User: Which surface of the SprT-like domain-containing protein from Maribacter sp. does this nanobody cover?

Target: MKKKKIDIPIYGGDLTIYHSKTLKYVRKKHKLVSTNGFDAITFRTYAKNGYARYYLAFKKDVDAGIIAHEALHIVSFIFQDYKIKFQLKNDEPQCYLLEWIVKQVHEFIDEK

Starting nanobody: QVQLQESGGGLVQAGGSLRLSCAASGNISGIEYMGWYRQAPGKERELVAGIFSNGLTLYADSVKGRFTISRDNAKNTVYLQMNSLKPEDTAVYYCAVSKTGDPFYPGSGFYWGQGTQVTVSS

The predicted pose of the binder on its target:
């Protein structure tokens, strides 16, 4: 099981990325509902003071489409927490944040 | 602060269909996610299907193509249409809602129903 924690630029909070053969450790550590039937998940928790912690966990052999899917959930959580709406006329904020998350995941997978 | 009432469970033959309903009441503003979960005896409660306020859905692999989740926002009600039922679908089915939109983390703003039994006989 591999894990990396990264501070989120601009908005705040942090992102923890888990990469493992199974989601069992992540599920038990964070007291999640069973993740049976899912190869990747996202979730979030809050500290007492409202500090947000975002989580992305995925199994060894997920493809880029699954990673992008989960990364978009993280963007959505962040925008919800900071009261930012997705805008069709100006989509660059969500696009740049999504790009950043996907890059962090790929760099993490490539680490030994 | 949110009360959930499930209905529609029962006994059905393998290959049959059931439709579950769950109505939310109380402090229902800000519900972002509604979902169906199930727990068989001796097993952990697992996600079956979920639906977000924007209409996006998710399904466990074991039910894809057989189950359909839908919601009626005017009634604050979520439905699960279960077709081609199998004995392994036998479980207590729980409705849940989340104000944060998180289907896996049952923390603050996550509310459970009391459950409804679904029994699929061979």
């Amino acid at each position: 099981m591999k894990k990396k924690k990264i501070d989120i630029p601009i908005y705040g909070g942090d992102l923890t990325i888990y990469h493992s053969k199974t989601l069992k450790y992540v599920r038990k550590k964070h007291k999640l509902v069973s993740t049976n039937g899912f190869d990747a998940i996202t979730f979030r928790t809050y500290a007492k003071n409202g500090y947000a912690r975002y989580y992305l966990a995925f199994k060894k052999d997920v493809d880029a489409g699954i990673i992008a899917h989960e990364a978009l959930h993280i963007v959505s959580f962040i925008f919800q927490d900071y009261k930012i709406k997705f805008q069709l006329k100006n989509d660059e904020p969500q696009c740049y944040l999504l790009e950043w998350i996907v890059k962090q995941v790929h760099e993490f997978i490539d680490e030994k | 602060q949110v009360q959930l009432q499930e209905s529609g469970g029962g006994l059905v033959q393998a290959g049959g269909s059931l439709r579950l309903s769950c109505a939310a009441s109380g402090n229902i503003s800000g519900i972002e996610y509604m979902g169906w979960y199930r727990q068989a005896p001796g097993k952990e409660r697992e996600l079956v299907a979920g639906i977000f306020s924007n209409g996006l859905t998710l399904y466990a692999d074991s039910v894809k193509g057989r189950f359909t989740i839908s919601r009626d926002n005017a009634k604050n009600t979520v439905y699960l249409q279960m077709n081609s039922l199998k004995p392994e679908d036998t479980a207590v089915y729980y409705c849940a809602v989340s104000k944060t939109g998180d289907p896996f983390y049952p923390g603050s703003g996550f509310y459970w129903g009391q459950g409804t039994q679904v029994t699929v006989s061979s």

Reply: It covers the target's loop from K31 to D39, the strand from I41 to Y46, and parts of nearby helices. CDR3 lies against the loop and strand, while framework residues also meet the loop and form a salt bridge, from binder E44 to target R27. Numbering is sequential along each chain, not an antibody scheme. All structures and binding effects here are computed, not measured.

User: In CDR3, T100 and D102 hydrogen-bond with target R44, D102 also meets F43 and F77, and F104 nestles against target T35, F38 and I41. What does T100Y/D102E/F104Y do?

Reply: It brings a large predicted loss. The variant has no reliable placement on the target, so its contacts are unknown. Each side chain grows, which may crowd a close fit, but none can be singled out.

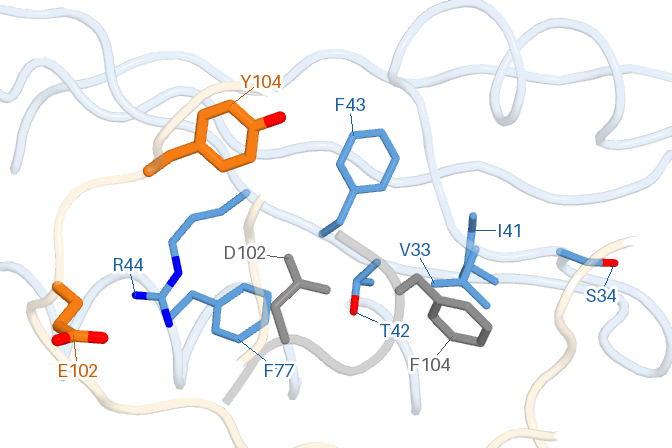
F104Y and D102E, overlaid on the starting pose near target V33, I41, F43 and R44, with old side chains gray, new ones orange and target residues blue. These views use one predicted model apiece and draw its polar contacts as dashes; the discussion ignores those that don't recur across predictions.

User: CDR3's Y105 rests on target L32 and T45. What about changing it along with D102 and F104, in D102N/F104W/Y105P?

Reply: That is a predicted loss, though milder, and again the binding mode is uncertain. Tryptophan may be too bulky, or proline may distort the loop while removing the tyrosine's ring.

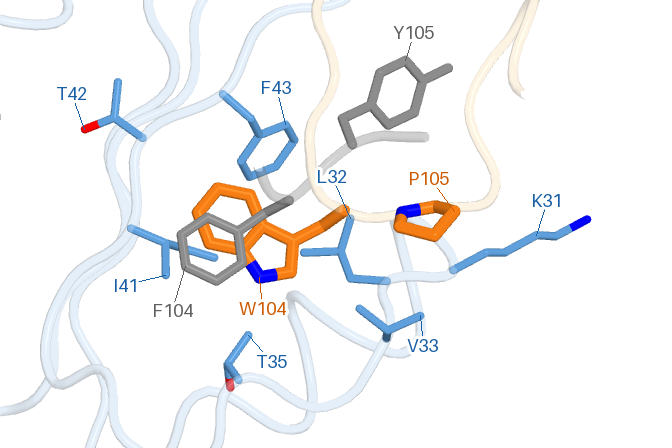
F104W and Y105P beside target L32, V33, T35, I41 and F43.

User: And D102N alone, at the residue touching target F43, F77 and the R44 backbone?

Reply: Here the result is a predicted gain, and this variant becomes the current lead. N102 keeps the hydrogen bond and lies against target F43 and R44, no longer F77. A neutral amide probably costs less to bury beside an aromatic ring than a charged carboxylate. This also suggests that the previous loss came from F104W, Y105P or both.

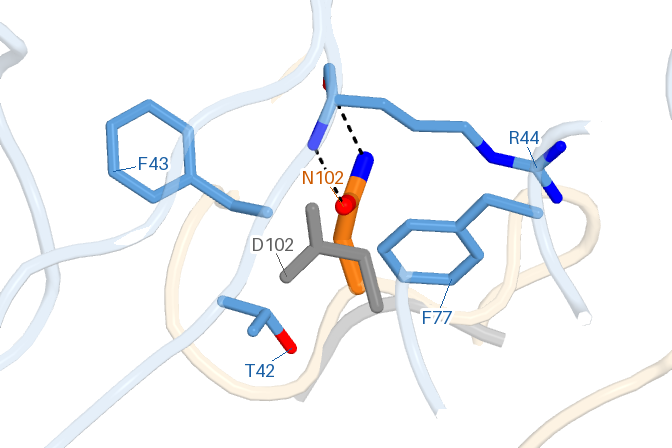
D102N with target T42, F43, R44 and F77.

User: In this lead, CDR1's E32 hydrogen-bonds to target Q80, CDR2's F52 leans on target H73, and Y59 grazes target F38. How does E32F/F52I/Y59P fare?

Reply: The predicted loss is large, with no trustworthy complex to inspect. A hydrogen-bonding side chain and a ring contact go together, and proline could disturb the binder's own strand. Any of these might be responsible.

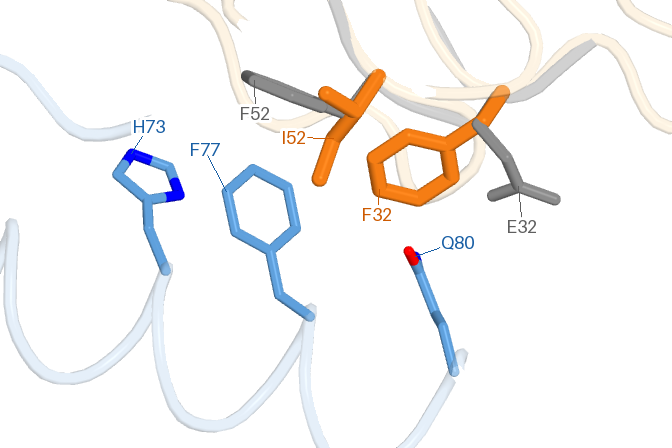
E32F and F52I, superimposed on the lead's pose, near target H73, F77 and Q80.

User: G101 brushes target R44 and F77. F104 touches target L32, T35, F38 and I41, and pairs its backbone with V33. What happens with G101D/F104I?

Reply: The models show a large loss and leave the orientation unresolved. Branched isoleucine may fill the space of a flat ring poorly, while aspartate adds bulk and charge where there was no side chain.

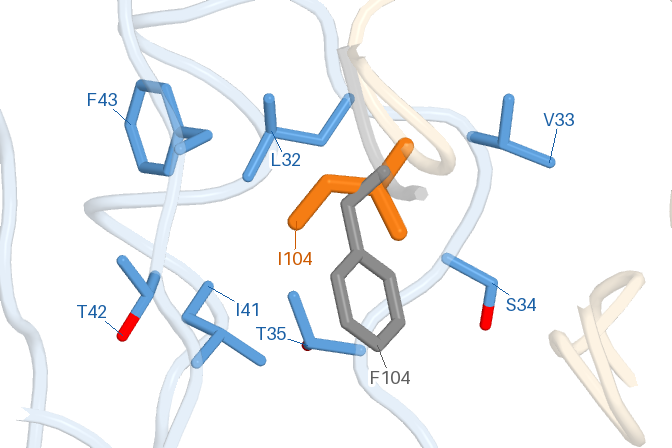
F104I among target L32, V33, T35, I41 and F43.

User: Suppose F104 stays, and G101D comes with a change to CDR2's L58, which contacts target F38: L58S/G101D?

Reply: This too gives a large predicted loss, without a dependable pose. Serine would remove hydrophobic cover from target F38. G101D is common to this variant and the preceding one, which makes it suspect without isolating it.

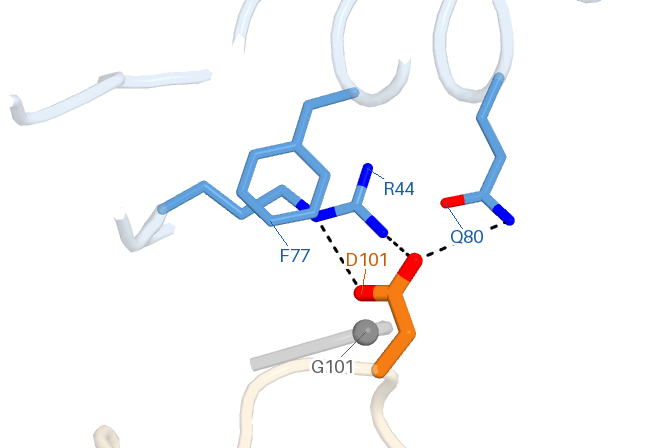
G101D near target R44, F77 and Q80.

User: Y59 and CDR3's P103 only skim target F38 and T42, respectively, while T100 bonds to target R44 through backbone. What of Y59G/T100A/P103Q?

Reply: A large loss is predicted, and the nanobody finds no clear placement. Light contacts and a backbone bond do little to explain that. Losing a proline and gaining a glycine might loosen the binder's shape.

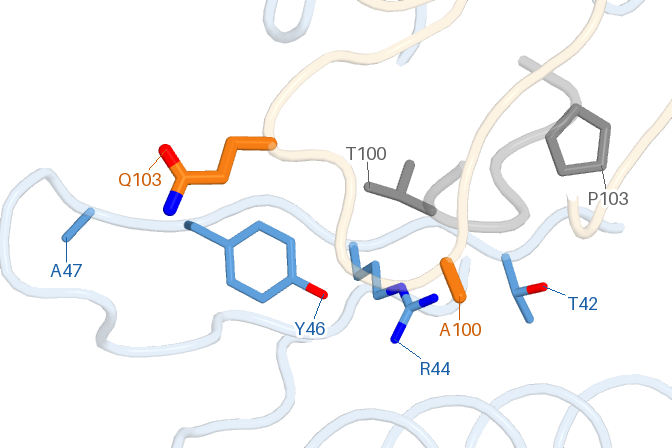
P103Q and T100A, overlaid on the lead's pose, by target T42, R44 and Y46.

User: CDR1's Y33 and CDR2's N54 make no consistent contact, and L56 just reaches target H73. What does Y33F/N54D/L56M give?

Reply: It gives a predicted gain, and all three changes carry forward in the current lead. F33 and D54 still have no regular partner on the target, but M56 settles against target H73. Methionine's longer, flexible chain plausibly reaches the ring better, although the credit cannot be separated from the other two changes.

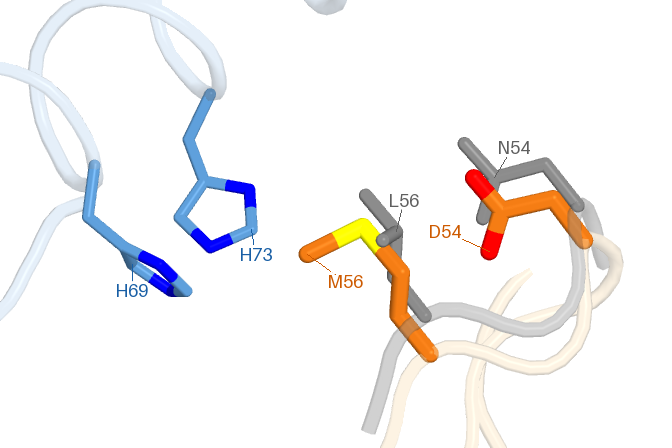
L56M and N54D near target H69 and H73.

User: Y105 now touches target L32, F43 and T45, F104 sits by T35, F38 and I41, and Y59 still grazes F38. How about Y59L/F104L/Y105T?

Reply: Replacing these three aromatics produces a large predicted loss and no credible docking arrangement. The smaller side chains probably leave gaps against the target's hydrophobic surface, though their separate effects are unknown.

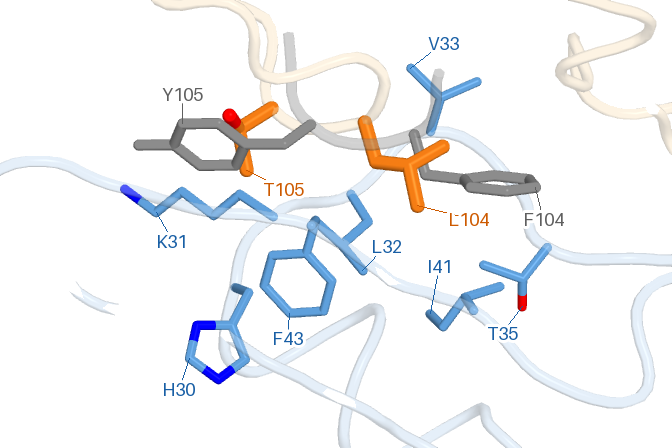
F104L and Y105T facing target L32, V33, I41 and F43.

User: What does F104S do alone, given that residue's contacts with target T35, F38 and I41 and its backbone bond to V33?

Reply: This single change is enough for a large predicted loss, leaving the pose undefined. Serine could in principle make the same backbone bond, so the likely cause is trading a buried ring for a small polar group.

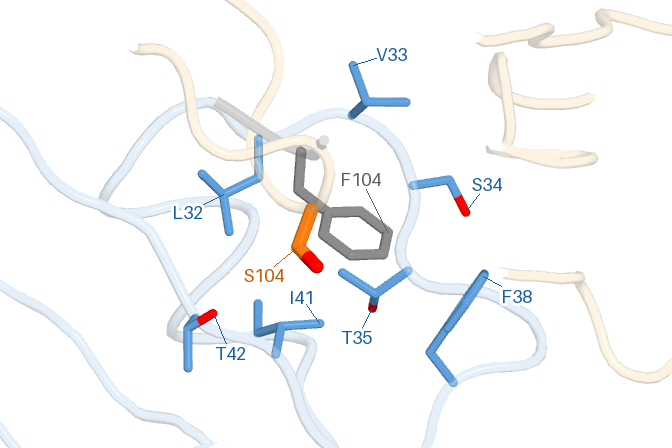
F104S, superimposed on the lead's pose, with target V33, T35, F38 and I41.

User: T100 and N102 bond to target R44, N102 also meets F43, and Y105 covers L32, F43 and T45. What follows from T100S/N102A/Y105V?

Reply: A large predicted loss follows, with no convincing fit. Alanine lacks the amide's hydrogen-bonding groups, and valine cannot span what tyrosine does. Thinner contact along the target's strand is a reasonable explanation for the set.

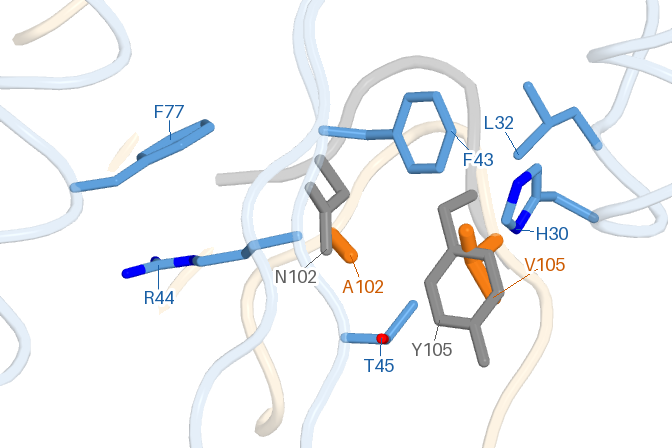
Y105V and N102A near target L32, F43, R44 and T45.

User: And T100N/G101S/F104Y, altering the two residues beside target R44 and the ring beside F38 and I41?

Reply: Predicted binding suffers a large loss, and the placement is again unreliable. Tyrosine's hydroxyl may be unwelcome in a mostly nonpolar space, but F104Y never appears alone, and the other changes could reshape CDR3.

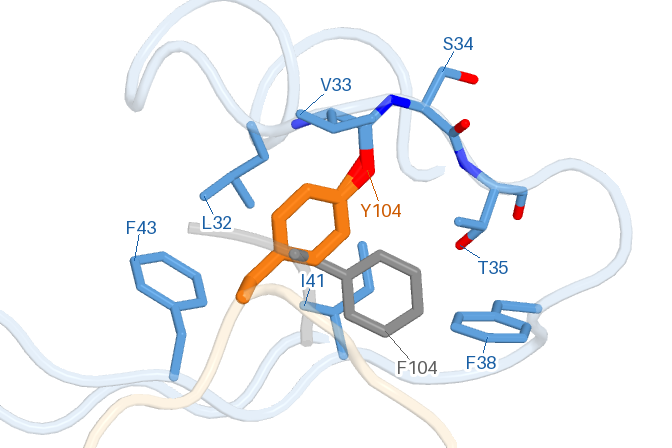
F104Y surrounded by target L32, V33, T35, F38 and I41.

User: What about F104A, a nonpolar replacement for the ring against target T35, F38 and I41?

Reply: The outcome is a large predicted loss, with no settled binding mode. Since alanine and serine each have this effect alone, the missing ring is a better explanation than serine's polarity.

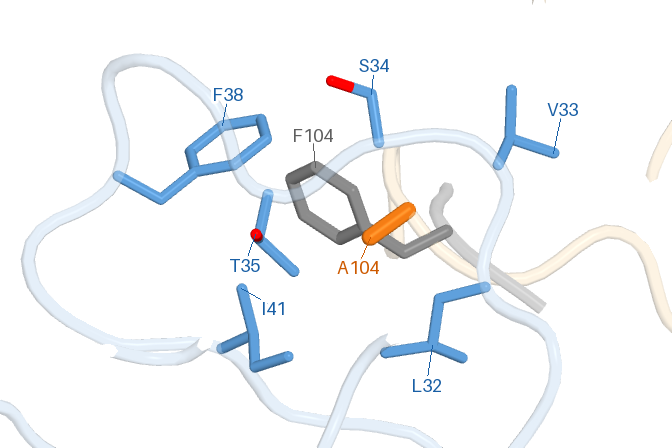
F104A with target L32, V33, T35, F38 and I41.

User: F52 contacts target H73, G101 lies lightly against R44 and F77, and F104 fills its usual site. How does F52R/G101L/F104M compare?

Reply: It amounts to a large predicted loss, and no pose can be trusted. Methionine may not reproduce the ring's shape, leucine may crowd the loop, and arginine brings charge to an aromatic contact. Their shares cannot be told apart.

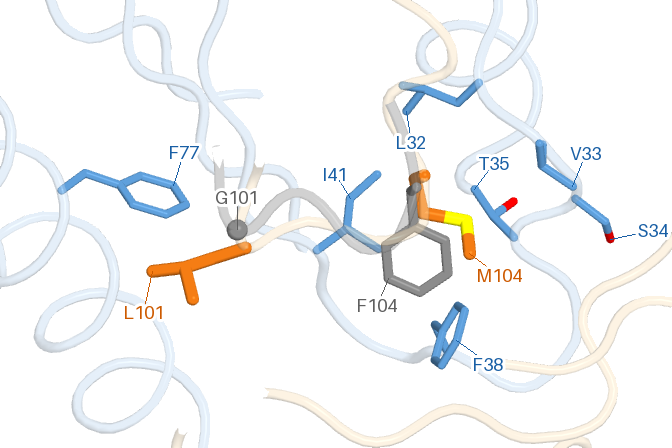
F104M and G101L with target V33, F38, I41 and F77.

User: Within CDR3, P103 skims target T42, and S108 has no lasting contact. What does P103A/S108P do?

Reply: The pair earns a predicted gain, and both changes join the current lead. A103 lightly touches target V33, while P108 makes no regular contact, so the contacts hardly explain the result. Moving the proline may favor the loop's bound shape.

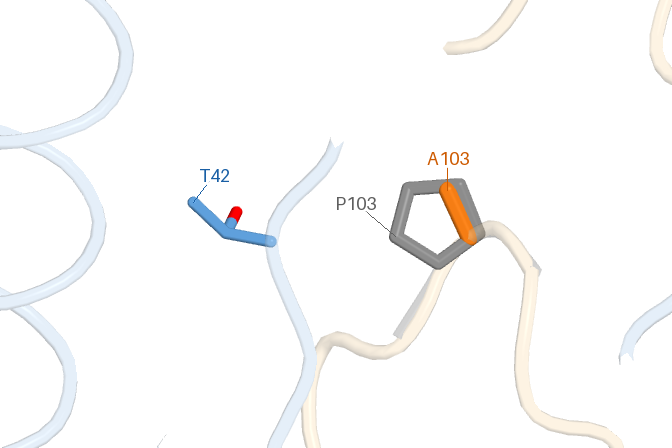
P103A beside target T42.

User: CDR1's S29 has no consistent contact with the target. What about S29F?

Reply: Predicted binding is essentially unchanged, so the current lead keeps serine. F29 finds no steady partner either, and its ring presumably lies too far from the target to matter.

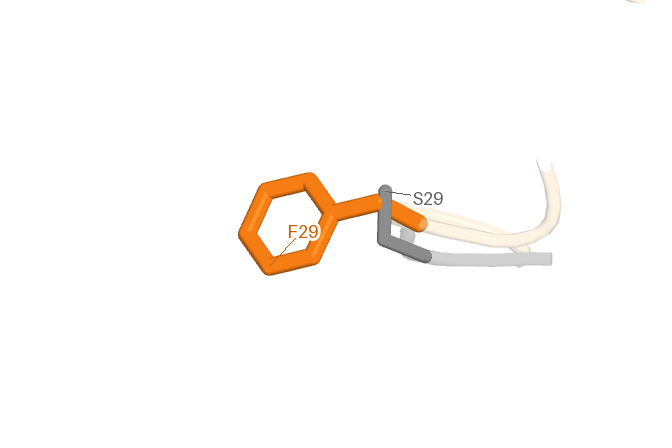
S29F, with no target residue close enough to be drawn.

User: And G101W alone, at the glycine that brushes target R44 and F77?

Reply: That causes a large predicted loss. W101 does press against target R44, S76, F77 and Q80, and binder E32 gains a hydrogen bond to Q80. However, the binder loses F52's contact with target H73, T100's bond to R44 and N102's contact with F43. The bulky ring seems to wedge its neighbors away, so new contacts come at the cost of established ones.

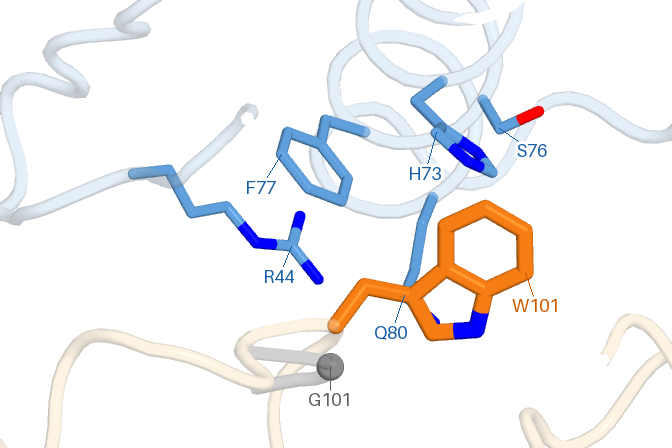
G101W with target R44, H73, S76, F77 and Q80.

User: Which design is best overall, and what does this target want from a binder?

Reply: The best carries Y33F/N54D/L56M/D102N/P103A/S108P. It shows a large predicted gain over the start, with a confidently modelled interface.

Final nanobody: QVQLQESGGGLVQAGGSLRLSCAASGNISGIEFMGWYRQAPGKERELVAGIFSDGMTLYADSVKGRFTISRDNAKNTVYLQMNSLKPEDTAVYYCAVSKTGNAFYPGPGFYWGQGTQVTVSS

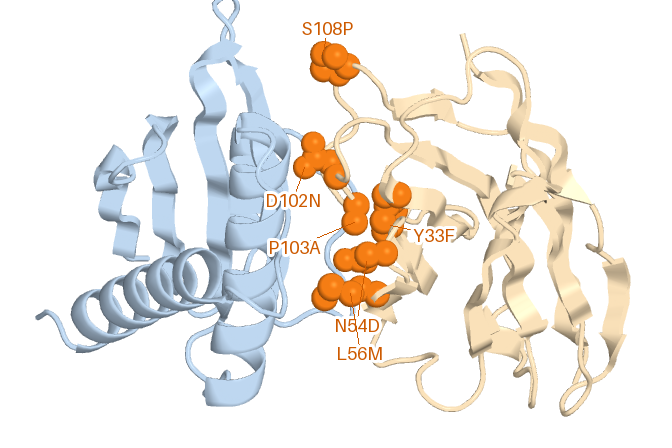
The whole final complex, with the target pale blue, the binder pale orange and side chains that differ from the start as orange spheres.

The predictions favor phenylalanine at binder position 104, set among target L32, V33, T35, F38 and I41, with its backbone bonded to V33. Along the target's strand, they favor a neutral amide at 102, next to F43 and bonded to the R44 backbone. T100 and the aromatic Y105 are worth keeping, though they change only in combinations. Glycine appears to suit 101, since every variant adding a side chain there loses.

Around that core, the models favor hydrophobic F52 and M56 against target H73, and the A103/P108 pairing in CDR3. The framework contributes contacts that these variants leave untested: Y37 and W112 on target V33, L47 and A60 on target F38, hydrogen bonds from R45 and E46 to the target's loop, and the salt bridge from E44 to target R27. Binder D61 sits near the like-charged target D39, with unknown effect.

The predictions argue against shrinking F104, restoring the negative charge at 102 or forcing bulk into 101, and they show no benefit from a ring at the distant position 29.